# Substitutions in an antibody Fv against a DUF1425 protein

The target is a DUF1425 domain-containing protein from Pasteurellaceae: MMFKWVPFAIFSLFLTACGNNPQSYITGKSEPIVNIDAAINPYIEINAKSDSLSVKNVSQHPLQMVYKLFWYDKLGVSQSNDIEELGKNWQSLWLNAQEKQNISLVKPTIESENYRIYIKK

The starting antibody Fv is: VH: EVQLVQSGAEVKKPGSSVKVSCKASGGNFRNAEISWVRQAPGQGLEWMGAIIVIKDYPNYAQKFQGRVTITADESTSTAYMELSSLRSEDTAVYYCARYDSSSGGGWYWGQGTLVTVSS VL: NFMLTQPHSVSESPGKTVTISCTRSSGSITDDHVQWYQQRPGSAPTTVIYENNKRASGVPDRFSGSIDSSSNSASLTISGLKTEDEADYYCQSWDSDSFVDVFGGGTKLTVL

Here is the predicted structure of the unmutated complex.
Amino acid sequence: MMFKWVPFAIFSLFLTACGNNPQSYITGKSEPIVNIDAAINPYIEINAKSDSLSVKNVSQHPLQMVYKLFWYDKLGVSQSNDIEELGKNWQSLWLNAQEKQNISLVKPTIESENYRIYIKK
Amino acid sequence: EVQLVQSGAEVKKPGSSVKVSCKASGGNFRNAEISWVRQAPGQGLEWMGAIIVIKDYPNYAQKFQGRVTITADESTSTAYMELSSLRSEDTAVYYCARYDSSSGGGWYWGQGTLVTVSS
Amino acid sequence: NFMLTQPHSVSESPGKTVTISCTRSSGSITDDHVQWYQQRPGSAPTTVIYENNKRASGVPDRFSGSIDSSSNSASLTISGLKTEDEADYYCQSWDSDSFVDVFGGGTKLTVL
Repeated sequence: MMFKWVPFAIFSLFLTACGNNPQSYITGKSEPIVNIDAAINPYIEINAKSDSLSVKNVSQHPLQMVYKLFWYDKLGVSQSNDIEELGKNWQSLWLNAQEKQNISLVKPTIESENYRIYIKK
Repeated sequence: EVQLVQSGAEVKKPGSSVKVSCKASGGNFRNAEISWVRQAPGQGLEWMGAIIVIKDYPNYAQKFQGRVTITADESTSTAYMELSSLRSEDTAVYYCARYDSSSGGGWYWGQGTLVTVSS
Repeated sequence: NFMLTQPHSVSESPGKTVTISCTRSSGSITDDHVQWYQQRPGSAPTTVIYENNKRASGVPDRFSGSIDSSSNSASLTISGLKTEDEADYYCQSWDSDSFVDVFGGGTKLTVL
């Protein structure tokens, strides 16, 4: 910020040369994994952080979709009920045009550290 | 506060293309979805397609798929609709429109652009 | 895809009430919000009702929108009809399965 603007291209090259596996929960601090179904991806924006999660409808149309959260501990061990993987506990999300909603991040266990969100129509 | 100002009327020959502009002011253009709707003389409103600006994602009505291209330029806050292989039945007023959630007012419409296709 | 069907024309006297229907051909009218636009001759459309029953800014209270699930239709009702209400009226909704907007065919309101 102070003196010079560092070229973004140098940073990009360094990232490709590192050889690290880019899986977010493996290589860095507890960043959530976001899986958006292709059918709705053009119509939403998700802002996913360790302590907050929001979804915005960027279209002119109301959207009905479903999501689920899958939780793990610091070692990547599942803390979530496996029923969520089978789609039995999908949560409904209705967003009016241009509406943004926050999704509650309620940990299922004390050991819960990280989450993955799946969202689809 | 949202305003949409469209380019002027055009006269075109069959087989050519037309590109209509829609300059937005007021509100945040990057967060907009811009729709294009046409109206042939004495006819109703016909949705052609839309673009979600932040996603650079156009979506077209099946009838116009392959002939219409909808784009947006964030640097000028301007959306464009291009229709190719023009025919006489493409003579219409072409409108752009956007939803404005900030005033609770639904869609806001541009003034319209008359395109006349004649030999 | 569904269609929205409106009567081609309606007419009524000043001071009376008119209702313009908008019937959805498949799926439920409650699945997606309905908007209503007014278009005077030579002018661009303007929104009068959005999200089924909300009046746009500056629209008089005598305009109202409603949904009837039993007839699978939306209605625009104009009470205390004035000569300035003479216009074409369009309903619009979107098809949430295909992500396209659908317009009704339009209704010409004549105030006699």

The site includes the target's helical N41, P42 and Y43, a loop running through V58, S59, Q60 and H61, and K121 at the end of the chain. Numbering is sequential along each chain shown and follows no antibody scheme. All structures and effects on binding here are computed, not measured.

## Round 1: heavy-chain Y99H + light-chain W94Y

What happens when two aromatic side chains, in CDR-H3 and CDR-L3, become smaller?

The variant ranks far higher than the start and becomes the incumbent, the design to beat. Heavy-chain Y99 rests against target Q60 and A97, whereas H99 keeps only Q60. Light-chain Y94 meets target H61, as the tryptophan does.

Hydrogen bonds appear from heavy-chain E33 to target H61 and from the heavy-chain S101 backbone to target Q60. Meanwhile, target Q98, V58 and P62 lose their respective contacts with heavy-chain N31, heavy-chain I52 and light-chain H33. Smaller rings may let the target loop settle differently, but neither substitution can be credited alone.

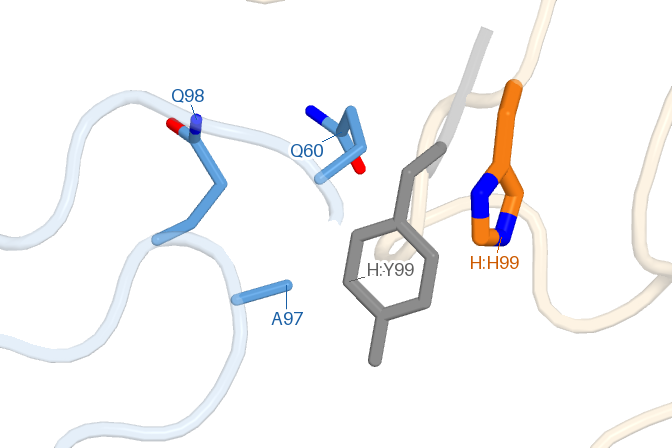
Heavy-chain Y99H is shown with target Q60, A97 and Q98, with the old side chain gray, the new one orange and target residues blue. Each close-up shows one of several predicted models, with close polar atoms joined by dashes; the discussion ignores those that don't recur across predictions.

## Round 2: heavy-chain I52E + light-chain D101P

How does the design fare with glutamate in CDR-H2 and proline in CDR-L3?

Computed binding goes down sharply, and the pair is dropped. In the incumbent, heavy-chain I52 lies against target Y43 and S59, while light-chain D101 only grazes target H61. The variant cannot be placed reliably, so its contacts are unknown. Burying a charge or constraining the loop with proline could each be responsible.

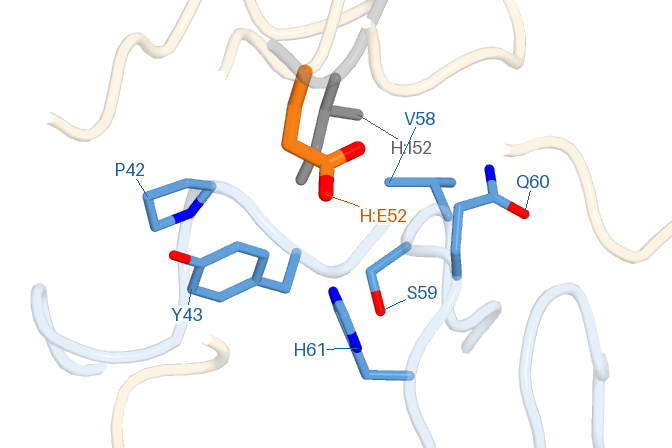
Heavy-chain I52E appears among target residues including Y43, V58 and S59.

## Round 3: light-chain D101E

Does lengthening this CDR-L3 acid by one carbon matter?

Predicted binding is improved, and the substitution is carried forward. Where aspartate scarcely reaches target H61, glutamate forms a hydrogen bond, probably thanks to its extra length. Heavy-chain E33 gives up its own bond to that histidine.

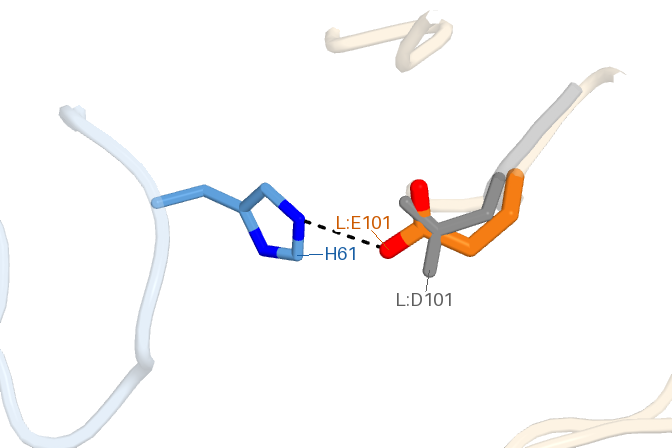
Light-chain D101E is drawn beside target H61.

## Round 4: heavy-chain Y57W + H99F

What follows from exchanging rings in both CDR-H2 and CDR-H3?

This variant ranks lower, so the incumbent stays. Heavy-chain Y57 covers target P42 and Y43, but W57 touches only P42. Heavy-chain F99 still meets target Q60, though without histidine's polar nitrogens. Either difference could account for the decline.

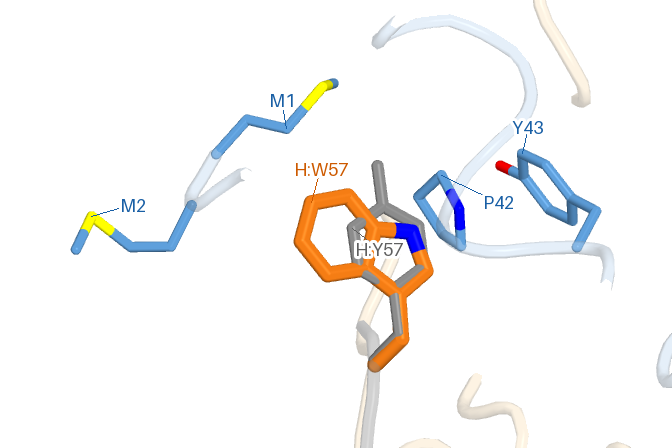
Heavy-chain Y57W is shown with target M1, M2, P42 and Y43.

## Round 5: heavy-chain E33Y + light-chain D97Y

What if tyrosines replace acids in CDR-H1 and CDR-L3?

By the model, the design is far less likely to bind, and it is set aside. In the incumbent, heavy-chain E33 hydrogen-bonds to the backbone of target Q60, and light-chain D97 forms a salt bridge with target K121. The variant lacks both carboxylates and yields no trustworthy arrangement on the target, so the two effects cannot be separated here.

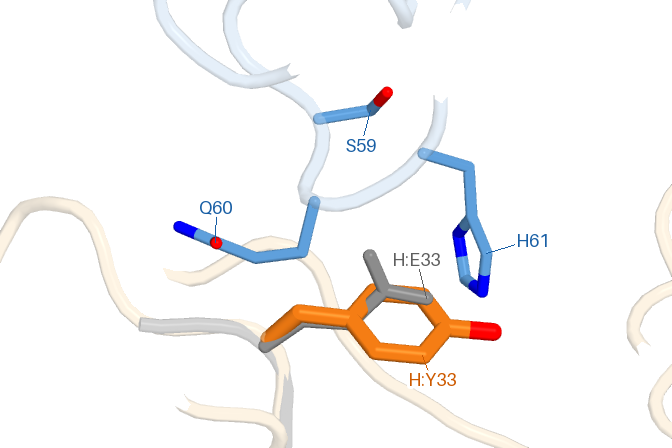
Heavy-chain E33Y, laid onto the earlier design's pose, appears with target S59, Q60 and H61.

## Round 6: heavy-chain E33A

How does trimming this CDR-H1 glutamate to alanine turn out?

It is predicted to be severely damaging and is not kept. Alanine still touches target Q60 but cannot hydrogen-bond to its backbone. With only one residue changed, the result suggests that this polar link is an anchor.

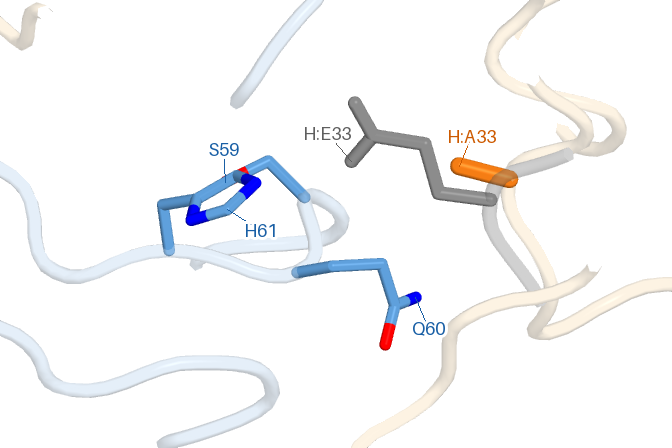
Heavy-chain E33A is drawn with target S59, Q60 and H61.

## Round 7: light-chain Y94F

What is the effect of removing this CDR-L3 hydroxyl?

Predicted binding is reduced, and tyrosine remains. Both rings sit against target H61, so the contacts do not explain the difference.

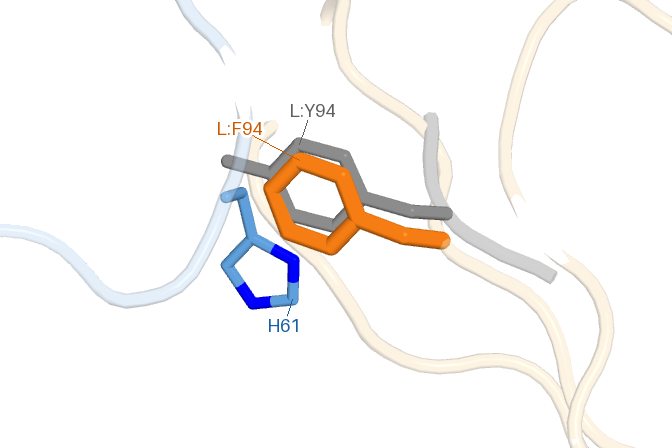
Light-chain Y94F appears next to target H61.

## Round 8: heavy-chain H99Y + light-chain Y94H

What happens when the CDR-H3 histidine and CDR-L3 tyrosine trade places?

The swap ranks lower than the incumbent and is dropped. Heavy-chain Y99 retains contact with target Q60, and light-chain H94 stays against target H61 while adding a hydrogen bond to it. However, light-chain F99 loses touch with target K121. A new hydrogen bond does not guarantee a net gain.

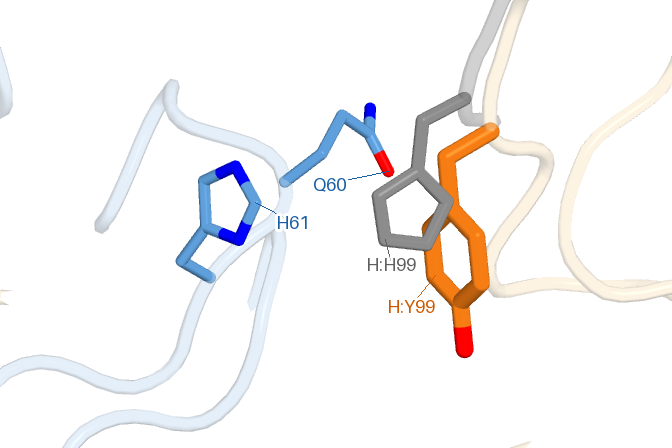
Heavy-chain H99Y is shown with target Q60 and H61.

## Round 9: light-chain F99L

How does leucine compare with phenylalanine at this CDR-L3 position?

Computed binding goes down steeply, so phenylalanine stays. Its ring spans target Y43 and K121, whereas leucine reaches only Y43. Hydrophobicity alone seems insufficient, and a broad, flat ring may be needed to engage both.

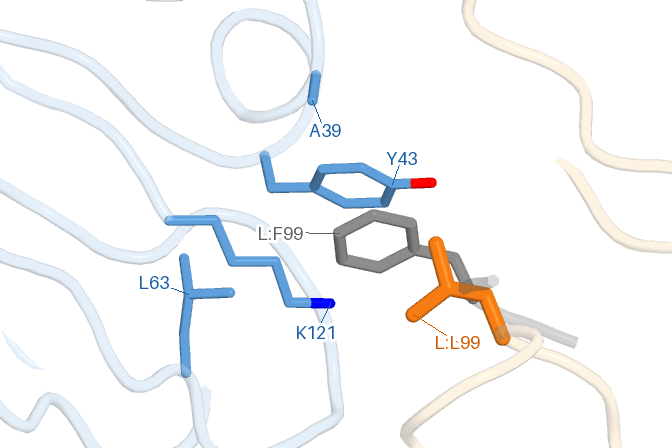
Light-chain F99L is drawn among target A39, Y43, L63 and K121.

## Round 10: light-chain D97S

Does removing this CDR-L3 charge make a difference?

Predicted binding is essentially unchanged, and the incumbent stands. Aspartate's salt bridge with target K121 gives way to a glancing contact from serine. The bridge apparently contributes little, perhaps because water competes for both charges.

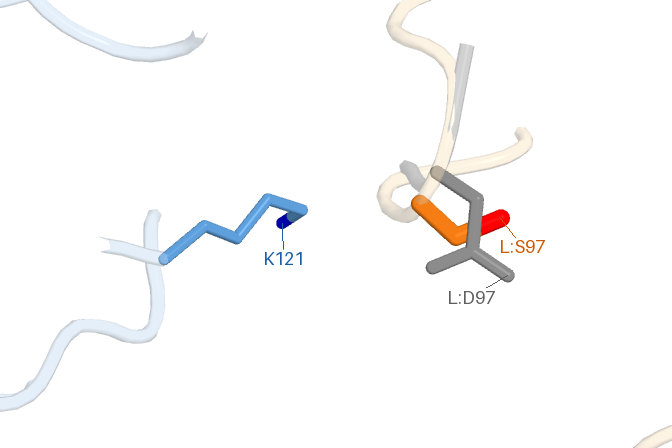
Light-chain D97S appears beside target K121.

## Round 11: heavy-chain P58A

What comes of replacing a CDR-H2 proline with alanine?

The substitution is predicted to be advantageous and joins the incumbent. Neither residue makes lasting contact with the target, but heavy-chain I52 regains its contact with target V58. The benefit is probably indirect, with a less constrained backbone letting the loop adjust.

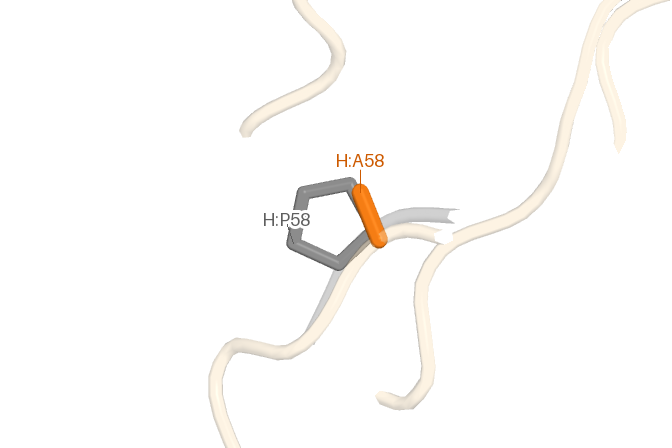
Heavy-chain P58A is shown with no target residue near enough to draw.

## Round 12: light-chain S96W

How does the design respond when a CDR-L3 serine becomes tryptophan?

It is less likely to bind, by the model, and serine is retained. The serine's backbone hydrogen bond to target K121 disappears, while tryptophan leans on target Q64 and K121. Light-chain D97 gains a bond from its backbone to target K121, and light-chain F99 reaches target A39. These additions apparently fail to repay the lost bond or the cost of fitting a bulky ring.

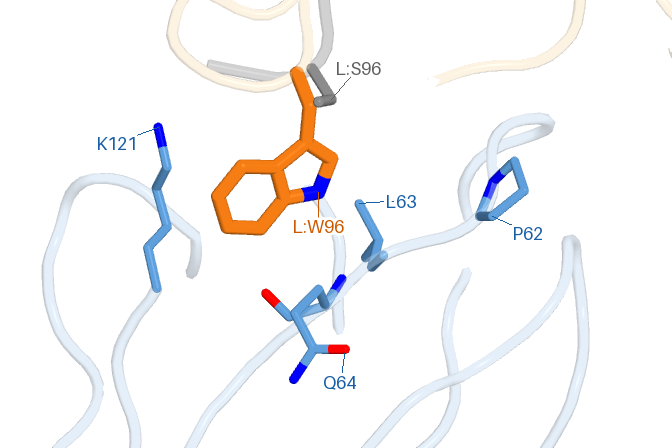
Light-chain S96W is drawn with target P62, L63, Q64 and K121.

## Round 13: light-chain F99Y

What does adding a hydroxyl to this CDR-L3 ring do?

The substitution is predicted to be tolerated, ranking about level with the incumbent without replacing it. Tyrosine preserves the contacts with target Y43 and K121 and adds hydrogen bonds to K121 and the target's A39 backbone. Taken with the leucine result, this suggests that the ring does the work, while the new bonds may merely replace bonds to water.

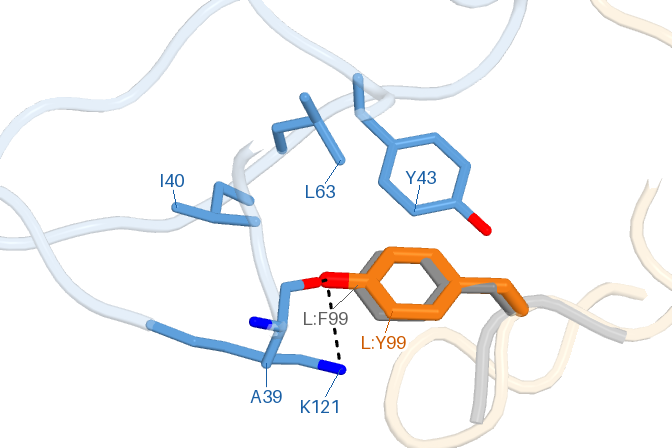
Light-chain F99Y appears with target A39, I40, Y43, L63 and K121.

## Round 14: heavy-chain E33F

How does phenylalanine fare in place of the CDR-H1 glutamate?

The variant ranks far lower and is discarded. The ring lies against target S59 and Q60, but the hydrogen bond to the Q60 backbone is gone, and heavy-chain I52 loses target V58 and S59. Both small and large nonpolar replacements fare badly, pointing again to the carboxylate.

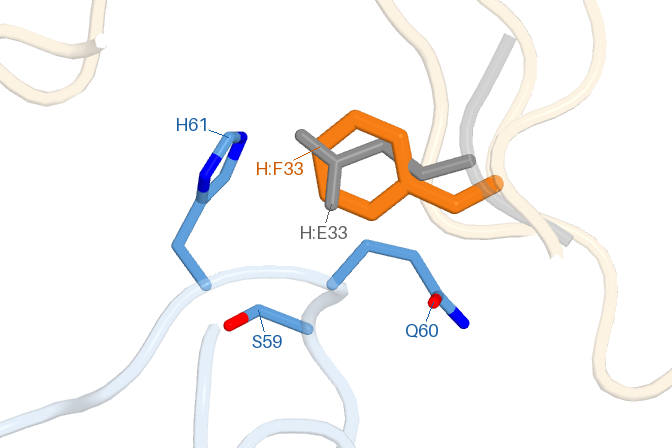
Heavy-chain E33F is shown beside target S59, Q60 and H61.

## Round 15: heavy-chain Y57R

What if arginine takes the place of this CDR-H2 tyrosine?

Predicted binding is reduced, leaving the incumbent in place. Like tryptophan earlier, arginine keeps target P42 but loses Y43. Tyrosine's shape seems better suited to covering both helical residues.

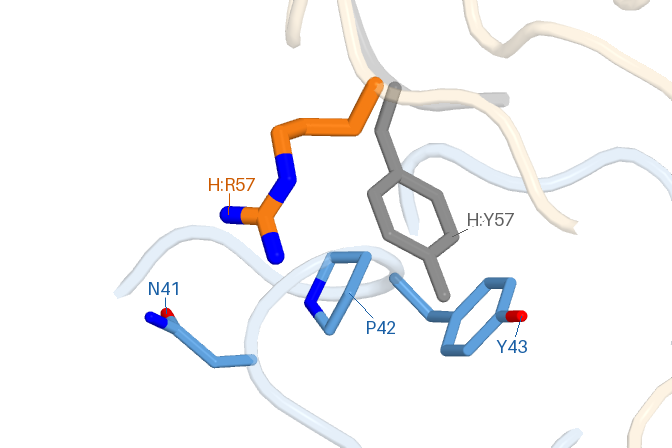
Heavy-chain Y57R is drawn with target N41, P42 and Y43.

## Round 16: heavy-chain I52V

Does shortening this branched CDR-H2 side chain matter?

Computed binding holds about steady, and isoleucine stays. Of isoleucine's partners, target Y43, V58 and S59, valine keeps only Y43, while light-chain F99 picks up target A39. The lost contacts may be dispensable, or the new one may compensate.

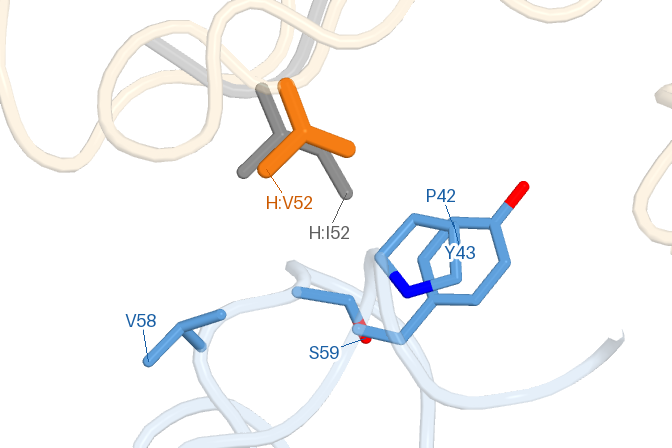
Heavy-chain I52V appears among target P42, Y43, V58 and S59.

## Heavy-chain P58A + Y99H with light-chain W94Y + D101E

The best design overall carries these substitutions and ranks far higher than the start, with moderate confidence in its predicted interface.

Its sequence is: VH: EVQLVQSGAEVKKPGSSVKVSCKASGGNFRNAEISWVRQAPGQGLEWMGAIIVIKDYANYAQKFQGRVTITADESTSTAYMELSSLRSEDTAVYYCARHDSSSGGGWYWGQGTLVTVSS VL: NFMLTQPHSVSESPGKTVTISCTRSSGSITDDHVQWYQQRPGSAPTTVIYENNKRASGVPDRFSGSIDSSSNSASLTISGLKTEDEADYYCQSYDSDSFVEVFGGGTKLTVL

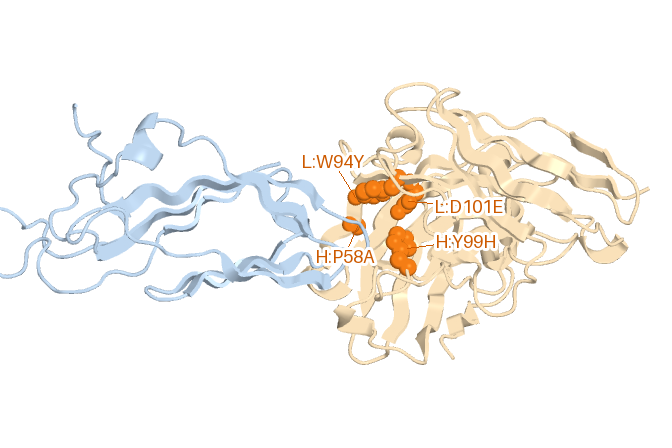
The whole final complex is shown with the target pale blue, the binder pale orange and side chains that differ from the start as orange spheres.

## What this target wants from a binder

At the target's Q60 and H61, the predictions favor acids with enough reach: heavy-chain E33 for the Q60 backbone and light-chain E101 for H61. Beside them, heavy-chain H99 with light-chain Y94 is the best ring pairing tried.

Around the target helix, they favor tyrosine at heavy-chain 57, isoleucine or valine at heavy-chain 52, and alanine over proline at heavy-chain 58. Heavy-chain K55 hydrogen-bonds to the target backbone at N41 and I44, though its importance is untested. Light-chain 99 does best with phenylalanine or tyrosine spanning target Y43 and K121, while the charge at light-chain 97 appears optional.

The predictions argue most clearly against removing the acid at heavy-chain 33 or the ring at light-chain 99. They also disfavor tryptophan at light-chain 96, phenylalanine at light-chain 94, arginine at heavy-chain 57, and the combination heavy-chain I52E + light-chain D101P.